The surface this nanobody covers is a helical patch on a phage protein from Chloroflexota, where nonpolar side chains lie among charged and polar ones.

Target: MSVQENVLRAAEDGIKTLLNQAFAEKFTFDPITVEATIDHYGEDNLNIVVVYDGDCNQLDPEKLNRVSTELASILAVFGFHNMPTESYIDKKEYPEWVALMSQAPWEQED

Starting nanobody: QVQLQESGGGLVQPGGSLRLSCAASGTISKFILMGWYRQAPGKERELVASIFISGNTYYAESVEGRFTISRDNVKNTLYLQMNSLKPEDTAMYYCRDDVRGSWGQGTQVTVSS

Backbone model:
């Protein structure tokens, strides 16, 4: 079954809430985008991109892992059991990242 | 660990209303996602409604427009307002902390003439 709108909403609400609670306003996380994807096995999945503003050395990997685990629990409520792909992009790098992702594949890396 | 206790169930005629309550031993303002579930005899437990700490709500299609989930952070209580009840709403109703996995003991709702 394709990814339902409730799952997309829950992922967006869930990850925003979890990140803000975990990092106690040491960071801002904006924008956050959630898109339905198909993985390389042909299964439905989610791609989540989080743009952060803050000291990357304080982006504690153990807190991020806990965020991912708790997000999985939230998504399971709505019948989604795959682990989303999560990308964390430094706000300073985000314009270049957006430009790269908008190129046709043959234009990238050269 | 958090303790959850449901109340407010009972016997009601079709078209009637009930309000379920779920009292938490901890502060529910820290619960990221809370939900009401139900289990009818011979069936699996199913999600009825969920509410995020942000206030965003989600409803099963079978209850949308008839049920309203809410939370009261002062009283530390989760609610389910059930209107326009139908016989198929008959079930044991449970509240849950969806992140931590804690369940209440359940409260019976029976809709019968």
């Amino acid at each position: 079954m394709s990814v339902q709108e409730n799952v997309l909403r829950a992922a967006e609400d869930g990850i925003k809430t979890l990140l803000n609670q975990a990092f106690a306003e040491k960071f801002t996380f904006d924008p956050i985008t959630v898109e339905a994807t198909i993985d390389h096995y042909g299964e439905d999945n989610l791609n989540i991109v989080v743009v952060y503003d803050g000291d990357c050395n304080q982006l504690d990997p153990e807190k991020l892992n806990r965020v991912s685990t708790e997000l999985a629990s939230i998504l399971a409520v709505f019948g989604f059991h795959n682990m989303p792909t999560e990308s964390y992009i430094d706000k300073k790098e985000y314009p270049e990242w957006v430009a790269l992702m908008s190129q046709a594949p043959w234009e990238q890396e050269d | 660990q958090v303790q959850l206790q449901e109340s407010g169930g009972g016997l009601v005629q079709p078209g009637g209303s009930l309000r379920l309550s779920c009292a938490a031993s901890g502060t529910i303002s820290k619960f990221i996602l809370m939900g009401w579930y139900r289990q009818a005899p011979g069936k699996e437990r199913e999600l009825v409604a969920s509410i995020f700490i942000s206030g965003n709500t989600y409803y099963a299609e079978s209850v949308e427009g008839r049920f309203t989930i809410s939370r009261d952070n002062v009283k530390n209580t989760l609610y389910l307002q059930m209107n326009s009840l139908k016989p198929e709403d008959t079930a044991m109703y449970y509240c849950r902390d969806d992140v931590r996995g804690s369940w209440g003991q359940g409260t019976q709702v029976t809709v019968s003439s």

The patch spans target residues N6 to Q21 and E70 to F78. Numbering is sequential along each chain, not by an antibody scheme. Binding has not been measured, and every structure and effect here is a computed prediction. Each variant carries substitutions in the parent, the best binder so far.

What follows from F to M at position 52 and T to F at position 57, both in CDR2? F52 touches target A10, D13 and I74, while T57's backbone hydrogen-bonds to target R9.

Result: Predicted affinity rises, and this variant becomes the parent. M52 keeps those contacts and adds target F78, F57 grazes target N6 and F78, and binder S54 gains a hydrogen bond to target D13. Flexible methionine may fit better, but neither substitution is tested alone.

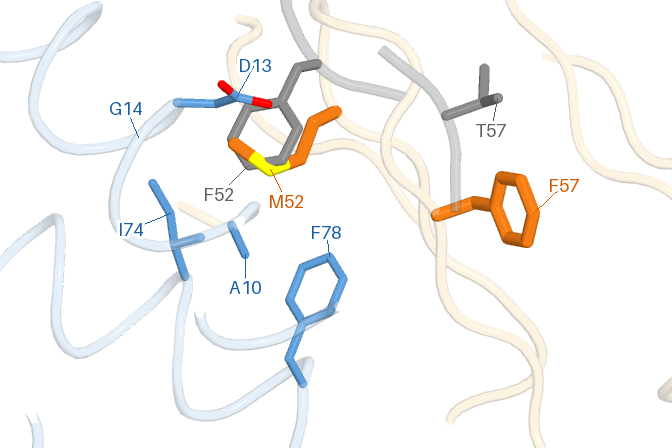
F to M at position 52 and T to F at position 57, with target A10, D13, I74 and F78 (old side chains gray, new orange, target blue). The close-ups each come from a single predicted structure, whose polar contacts are dashed; only those that persist from model to model count as bonds in the text.

What does V to G at position 99 do? In CDR3, V99 rests against target E70 and I74.

Result: Predicted affinity falls sharply, and the model finds no reliable pose. Glycine probably sacrifices packing and loosens the loop.

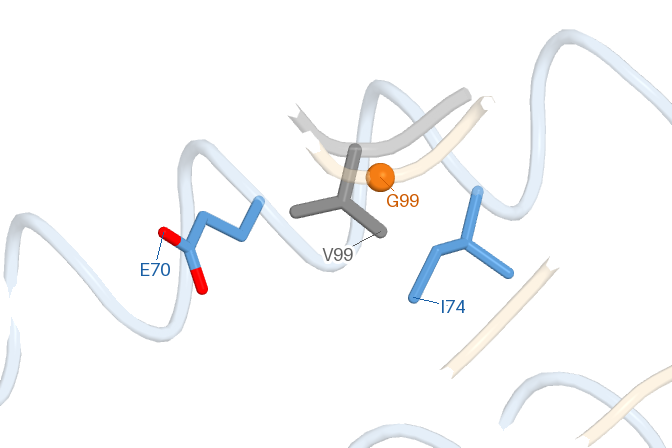
V to G at position 99, with target E70 and I74.

How does F to I at position 31 fare? This CDR1 residue has no consistent target contact.

Result: The variant scores above the parent and replaces it. I31 makes no steady contact either, and binder S29 loses a backbone hydrogen bond to target Q21, so the contacts leave the gain unexplained.

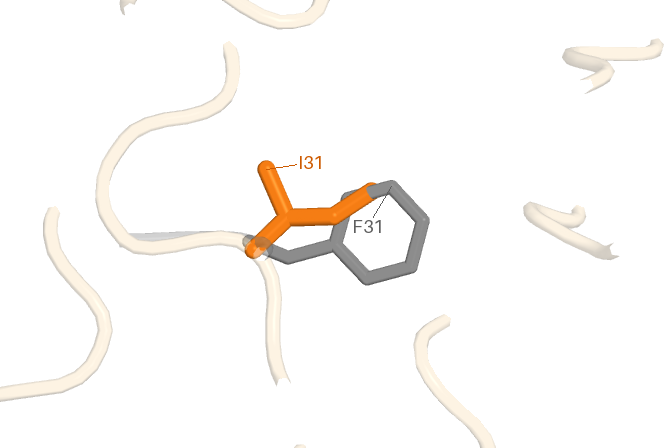
F to I at position 31, with no target residue nearby.

What about I to Y at position 32? In CDR1, I32 lies against target T17, L18 and Q21.

Result: By the model, the variant is far less likely to bind, and its placement is uncertain. The ring may be too bulky here.

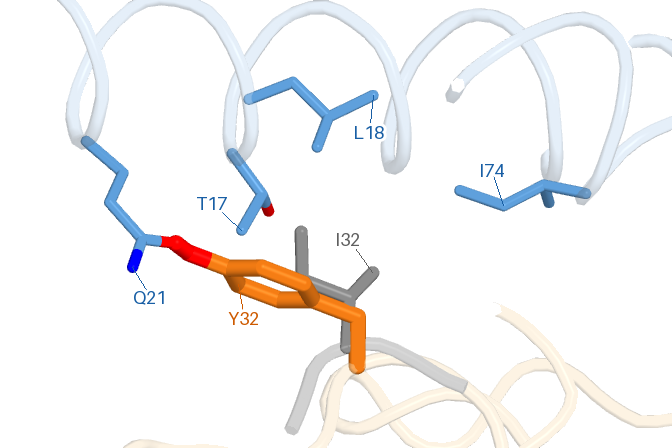
I to Y at position 32, with target T17, L18 and Q21.

What comes of D to T at position 98, where CDR3 meets target V77?

Result: The substitution is predicted to impair binding. T98 only brushes target S73 and V77, although binder N56 gains a hydrogen bond to the backbone of target N6. Looser packing may be the cause.

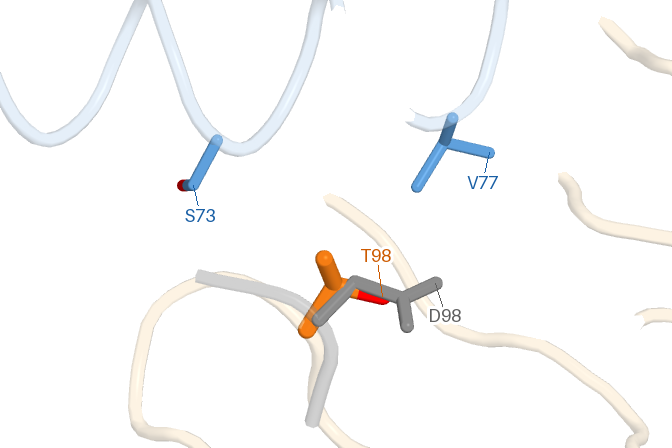
D to T at position 98, with target S73 and V77.

What happens with L to Y at position 33? This CDR1 leucine contacts target I74, V77 and F78.

Result: The variant scores far below the parent, with no dependable pose. That nonpolar cluster probably accommodates a large, hydroxyl-bearing ring poorly.

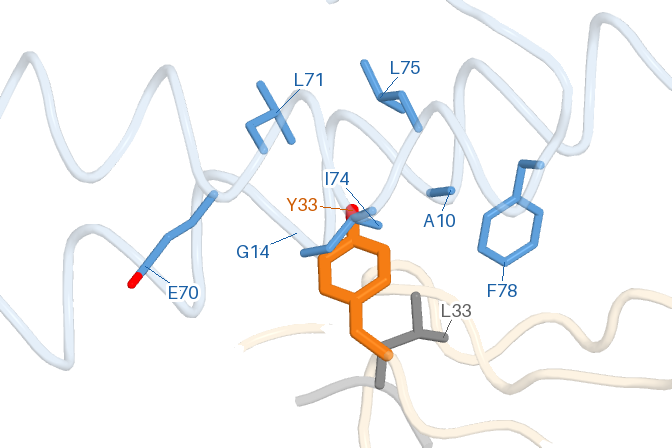
L to Y at position 33, overlaid on the parent's pose, with target I74 and F78.

How do L to A at position 33 and N to L at position 56 act together? L33 touches target I74, V77 and F78. N56, in CDR2, contacts target R9 and F78 and hydrogen-bonds to target D13 and the R9 backbone.

Result: Predicted affinity falls. A33 scarcely reaches target I74, L56 meets target R9, A10 and F78 without hydrogen bonds, and binder S54 stops packing against target D13. Either substitution could be responsible.

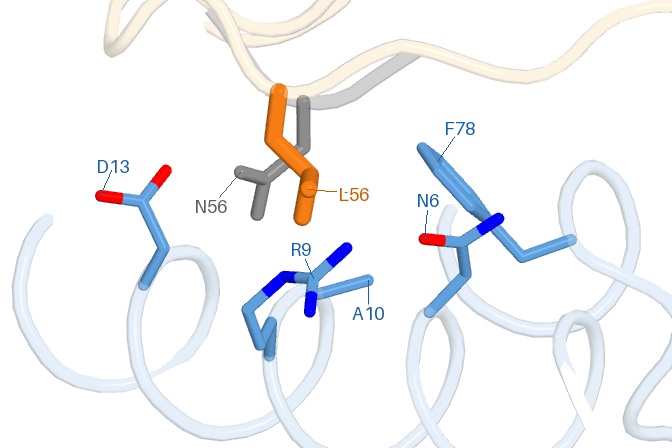
N to L at position 56, with target R9, A10, D13 and F78.

Does S to G at position 29 matter? This CDR1 serine now has no steady target contact.

Result: Predicted affinity is essentially unchanged, and the parent stays. G29 skims target Q21, apparently too lightly to count.

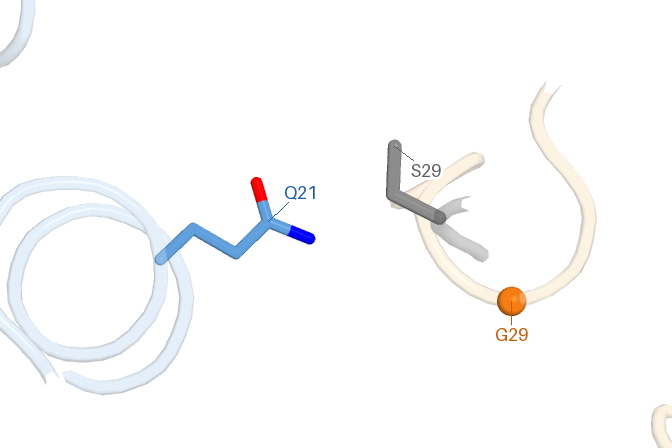
S to G at position 29, with target Q21.

What is the effect of I to Q at position 32, which contacts target T17, L18 and Q21?

Result: The variant is predicted to bind much more weakly and cannot be placed with confidence. A polar amide probably cannot reproduce isoleucine's compact, nonpolar fit.

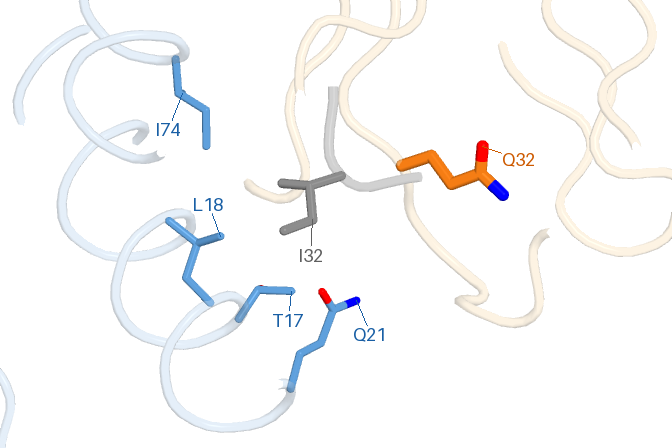
I to Q at position 32, overlaid on the parent's pose, with target T17, L18 and Q21.

What about N to P at position 56 with V to I at position 99? N56 hydrogen-bonds to target R9 and D13, and V99 touches target E70 and I74.

Result: The pair scores below the parent. I99 keeps valine's partners, while P56 touches target R9 and F78 but loses both hydrogen bonds. That loss is a plausible cause, though I99 may contribute.

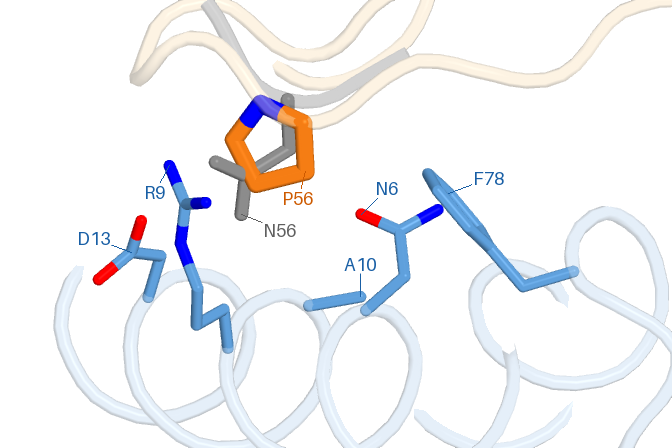
N to P at position 56, with target R9, D13 and F78.

How does S to A at position 54 fare? This CDR2 serine touches target D13 and hydrogen-bonds to it.

Result: Predicted affinity falls steeply, and no trustworthy pose emerges. Alanine lacks only the hydroxyl, suggesting that the hydrogen bond matters.

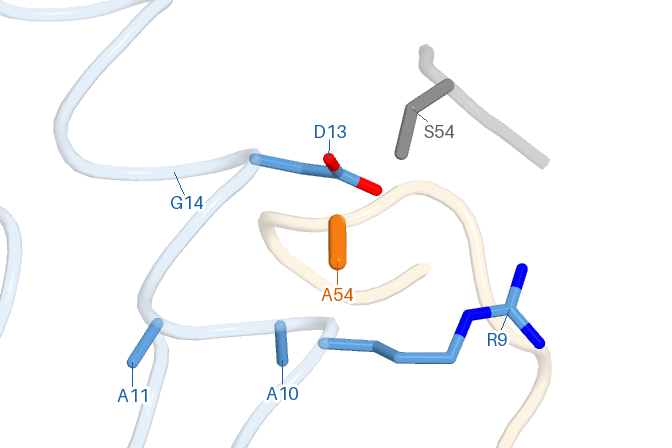
S to A at position 54, overlaid on the parent's pose, with target A10 and D13.

What follows from S to G at position 29 with I to L at position 32? S29 has no steady partner, while I32 meets target T17, L18 and Q21.

Result: The model rates binding far less likely and leaves the pose unresolved. Since G29 alone is neutral, leucine is the probable cause, implying that isoleucine's branching matters as well as its nonpolar character.

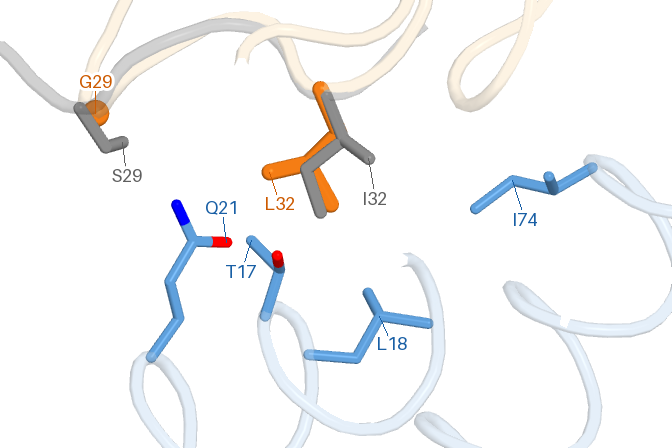
I to L at position 32 and S to G at position 29, with target T17, L18 and Q21.

What does M to D at position 52 do? M52 sits against target A10, D13, I74 and F78.

Result: It is predicted to impair binding severely, leaving no reliable pose. Aspartate would probably bury a charge and repel target D13.

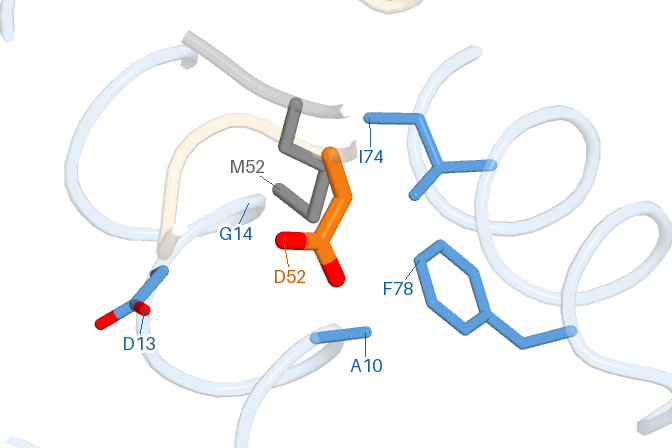
M to D at position 52, overlaid on the parent's pose, with target A10, D13, I74 and F78.

And S to Y at position 54, a hydrogen-bonding partner of target D13?

Result: The variant scores far below the parent, with its pose in doubt. Tyrosine has a hydroxyl too, but presumably on too large a side chain to replace serine's.

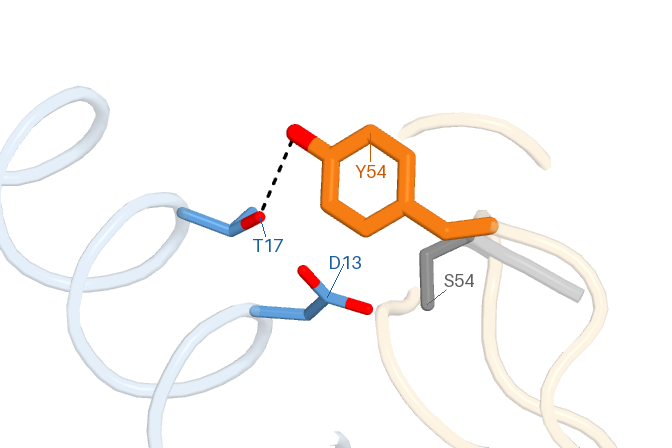
S to Y at position 54, with target D13 and T17.

What comes of F to L at position 57, which lightly touches target N6 and F78?

Result: Weaker binding is predicted. L57's backbone hydrogen-bonds to target R9, and binder I53 and Y58 gain packing against target T17 and N6, respectively. However, binder M52 loses target I74 and F78, and binder S54 its packing on target D13. F57 may therefore help position the loop.

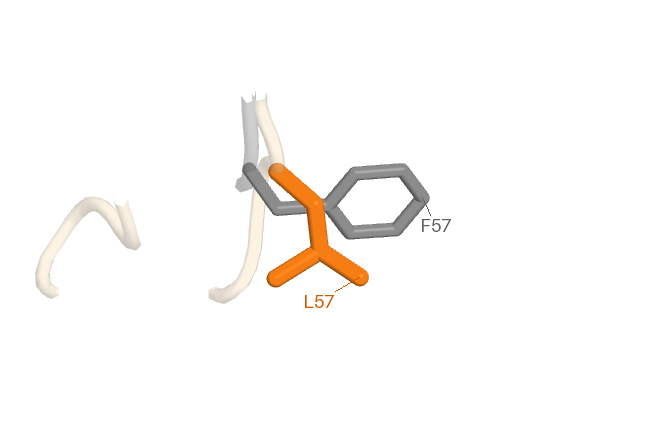
F to L at position 57, with the parent overlaid on the variant's pose and no target residue nearby.

Does I to T at position 53 matter? This CDR2 isoleucine just reaches target T17.

Result: The variant scores about level with the parent, which is kept. T53 has no steady contact, so that light touch seems dispensable.

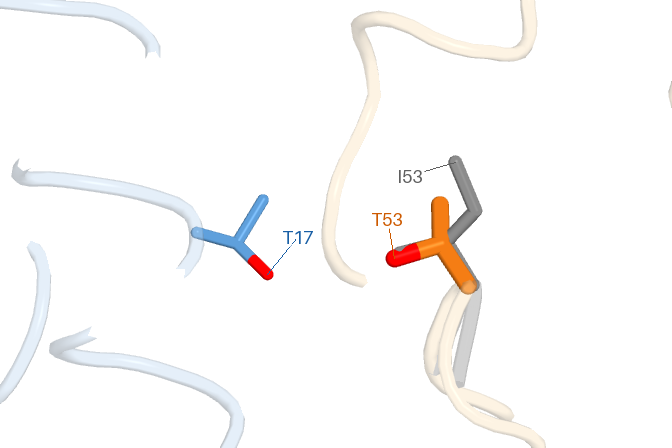
I to T at position 53, with target T17.

How do L to F at position 33 and N to S at position 56 combine? L33 touches target I74, V77 and F78, and N56 engages target R9, D13 and F78.

Result: Predicted affinity falls. F33 keeps leucine's partners, but S56 retains only the hydrogen bond to target D13. Nearby contacts shift, with binder M52 trading target A10 and F78 for G14. Either substitution might unsettle CDR2.

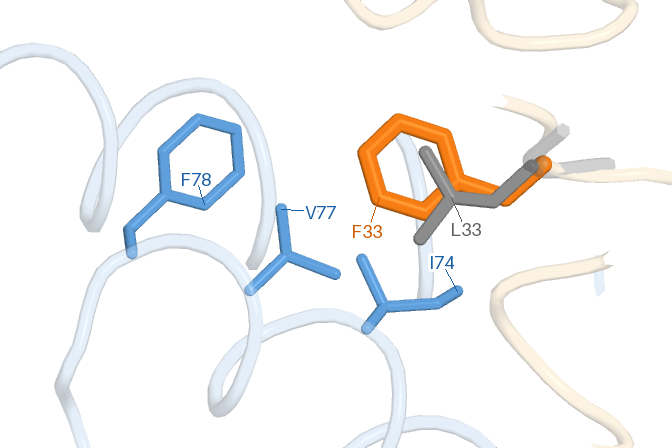
L to F at position 33, with target I74, V77 and F78.

What about M to F at position 52 with V to I at position 99? M52 contacts target A10, D13, I74 and F78, and V99 target E70 and I74.

Result: The variant is less likely to bind, by the model. I99 keeps both partners, F52 misses target F78, and binder S54 no longer packs against target D13. This fits a preference for methionine, though I99 cannot be excluded.

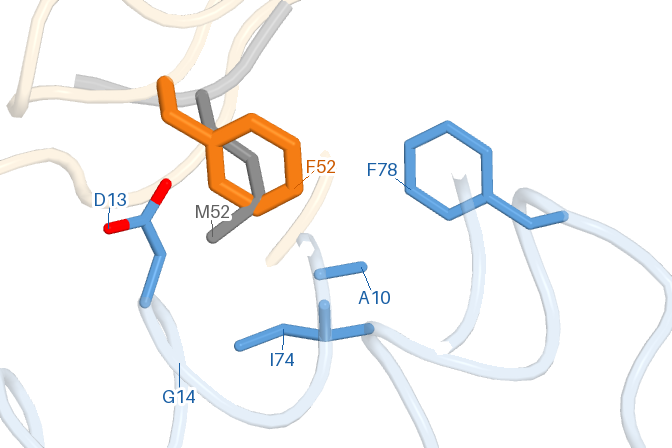
M to F at position 52, with target A10, D13, I74 and F78.

What happens with Y to V at position 58? This CDR2 tyrosine now leans on target F78.

Result: The substitution is predicted to improve binding and is carried forward. V58 contacts both target V77 and F78, so a compact nonpolar side chain may suit this spot better.

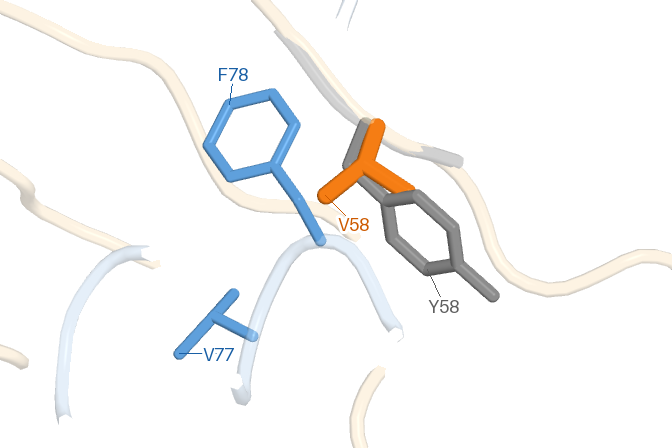
Y to V at position 58, with target V77 and F78.

The best design overall carries I31, M52, F57 and V58. It scores far above the starting nanobody, with a confidently predicted interface.

Final nanobody: QVQLQESGGGLVQPGGSLRLSCAASGTISKIILMGWYRQAPGKERELVASIMISGNFVYAESVEGRFTISRDNVKNTLYLQMNSLKPEDTAMYYCRDDVRGSWGQGTQVTVSS

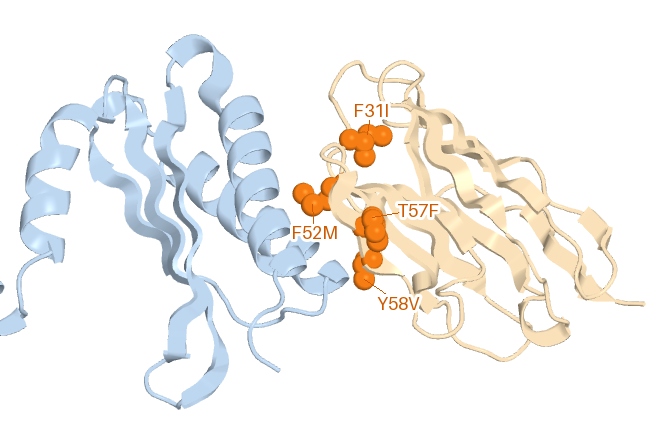
The final complex, with the target pale blue, the binder pale orange and substituted side chains as orange spheres.

The predictions favor closely fitted nonpolar side chains over target I74, V77 and F78, supplied by binder L33, M52, V58 and V99, with D98 also resting on target V77. Against target T17, L18 and Q21, they prefer isoleucine at binder position 32 to every alternative tried, even leucine. Target D13 is best served by small hydrogen-bond donors, binder S54 and probably N56. Binder I31 and F57 are favored despite little direct contact, while positions 29 and 53 tolerate the substitutions tried. By the model, the main things to avoid in the binder are reshaping position 32, tyrosine at 33 or 54, aspartate at 52, and removing the hydroxyl at 54 or the side chain at 99.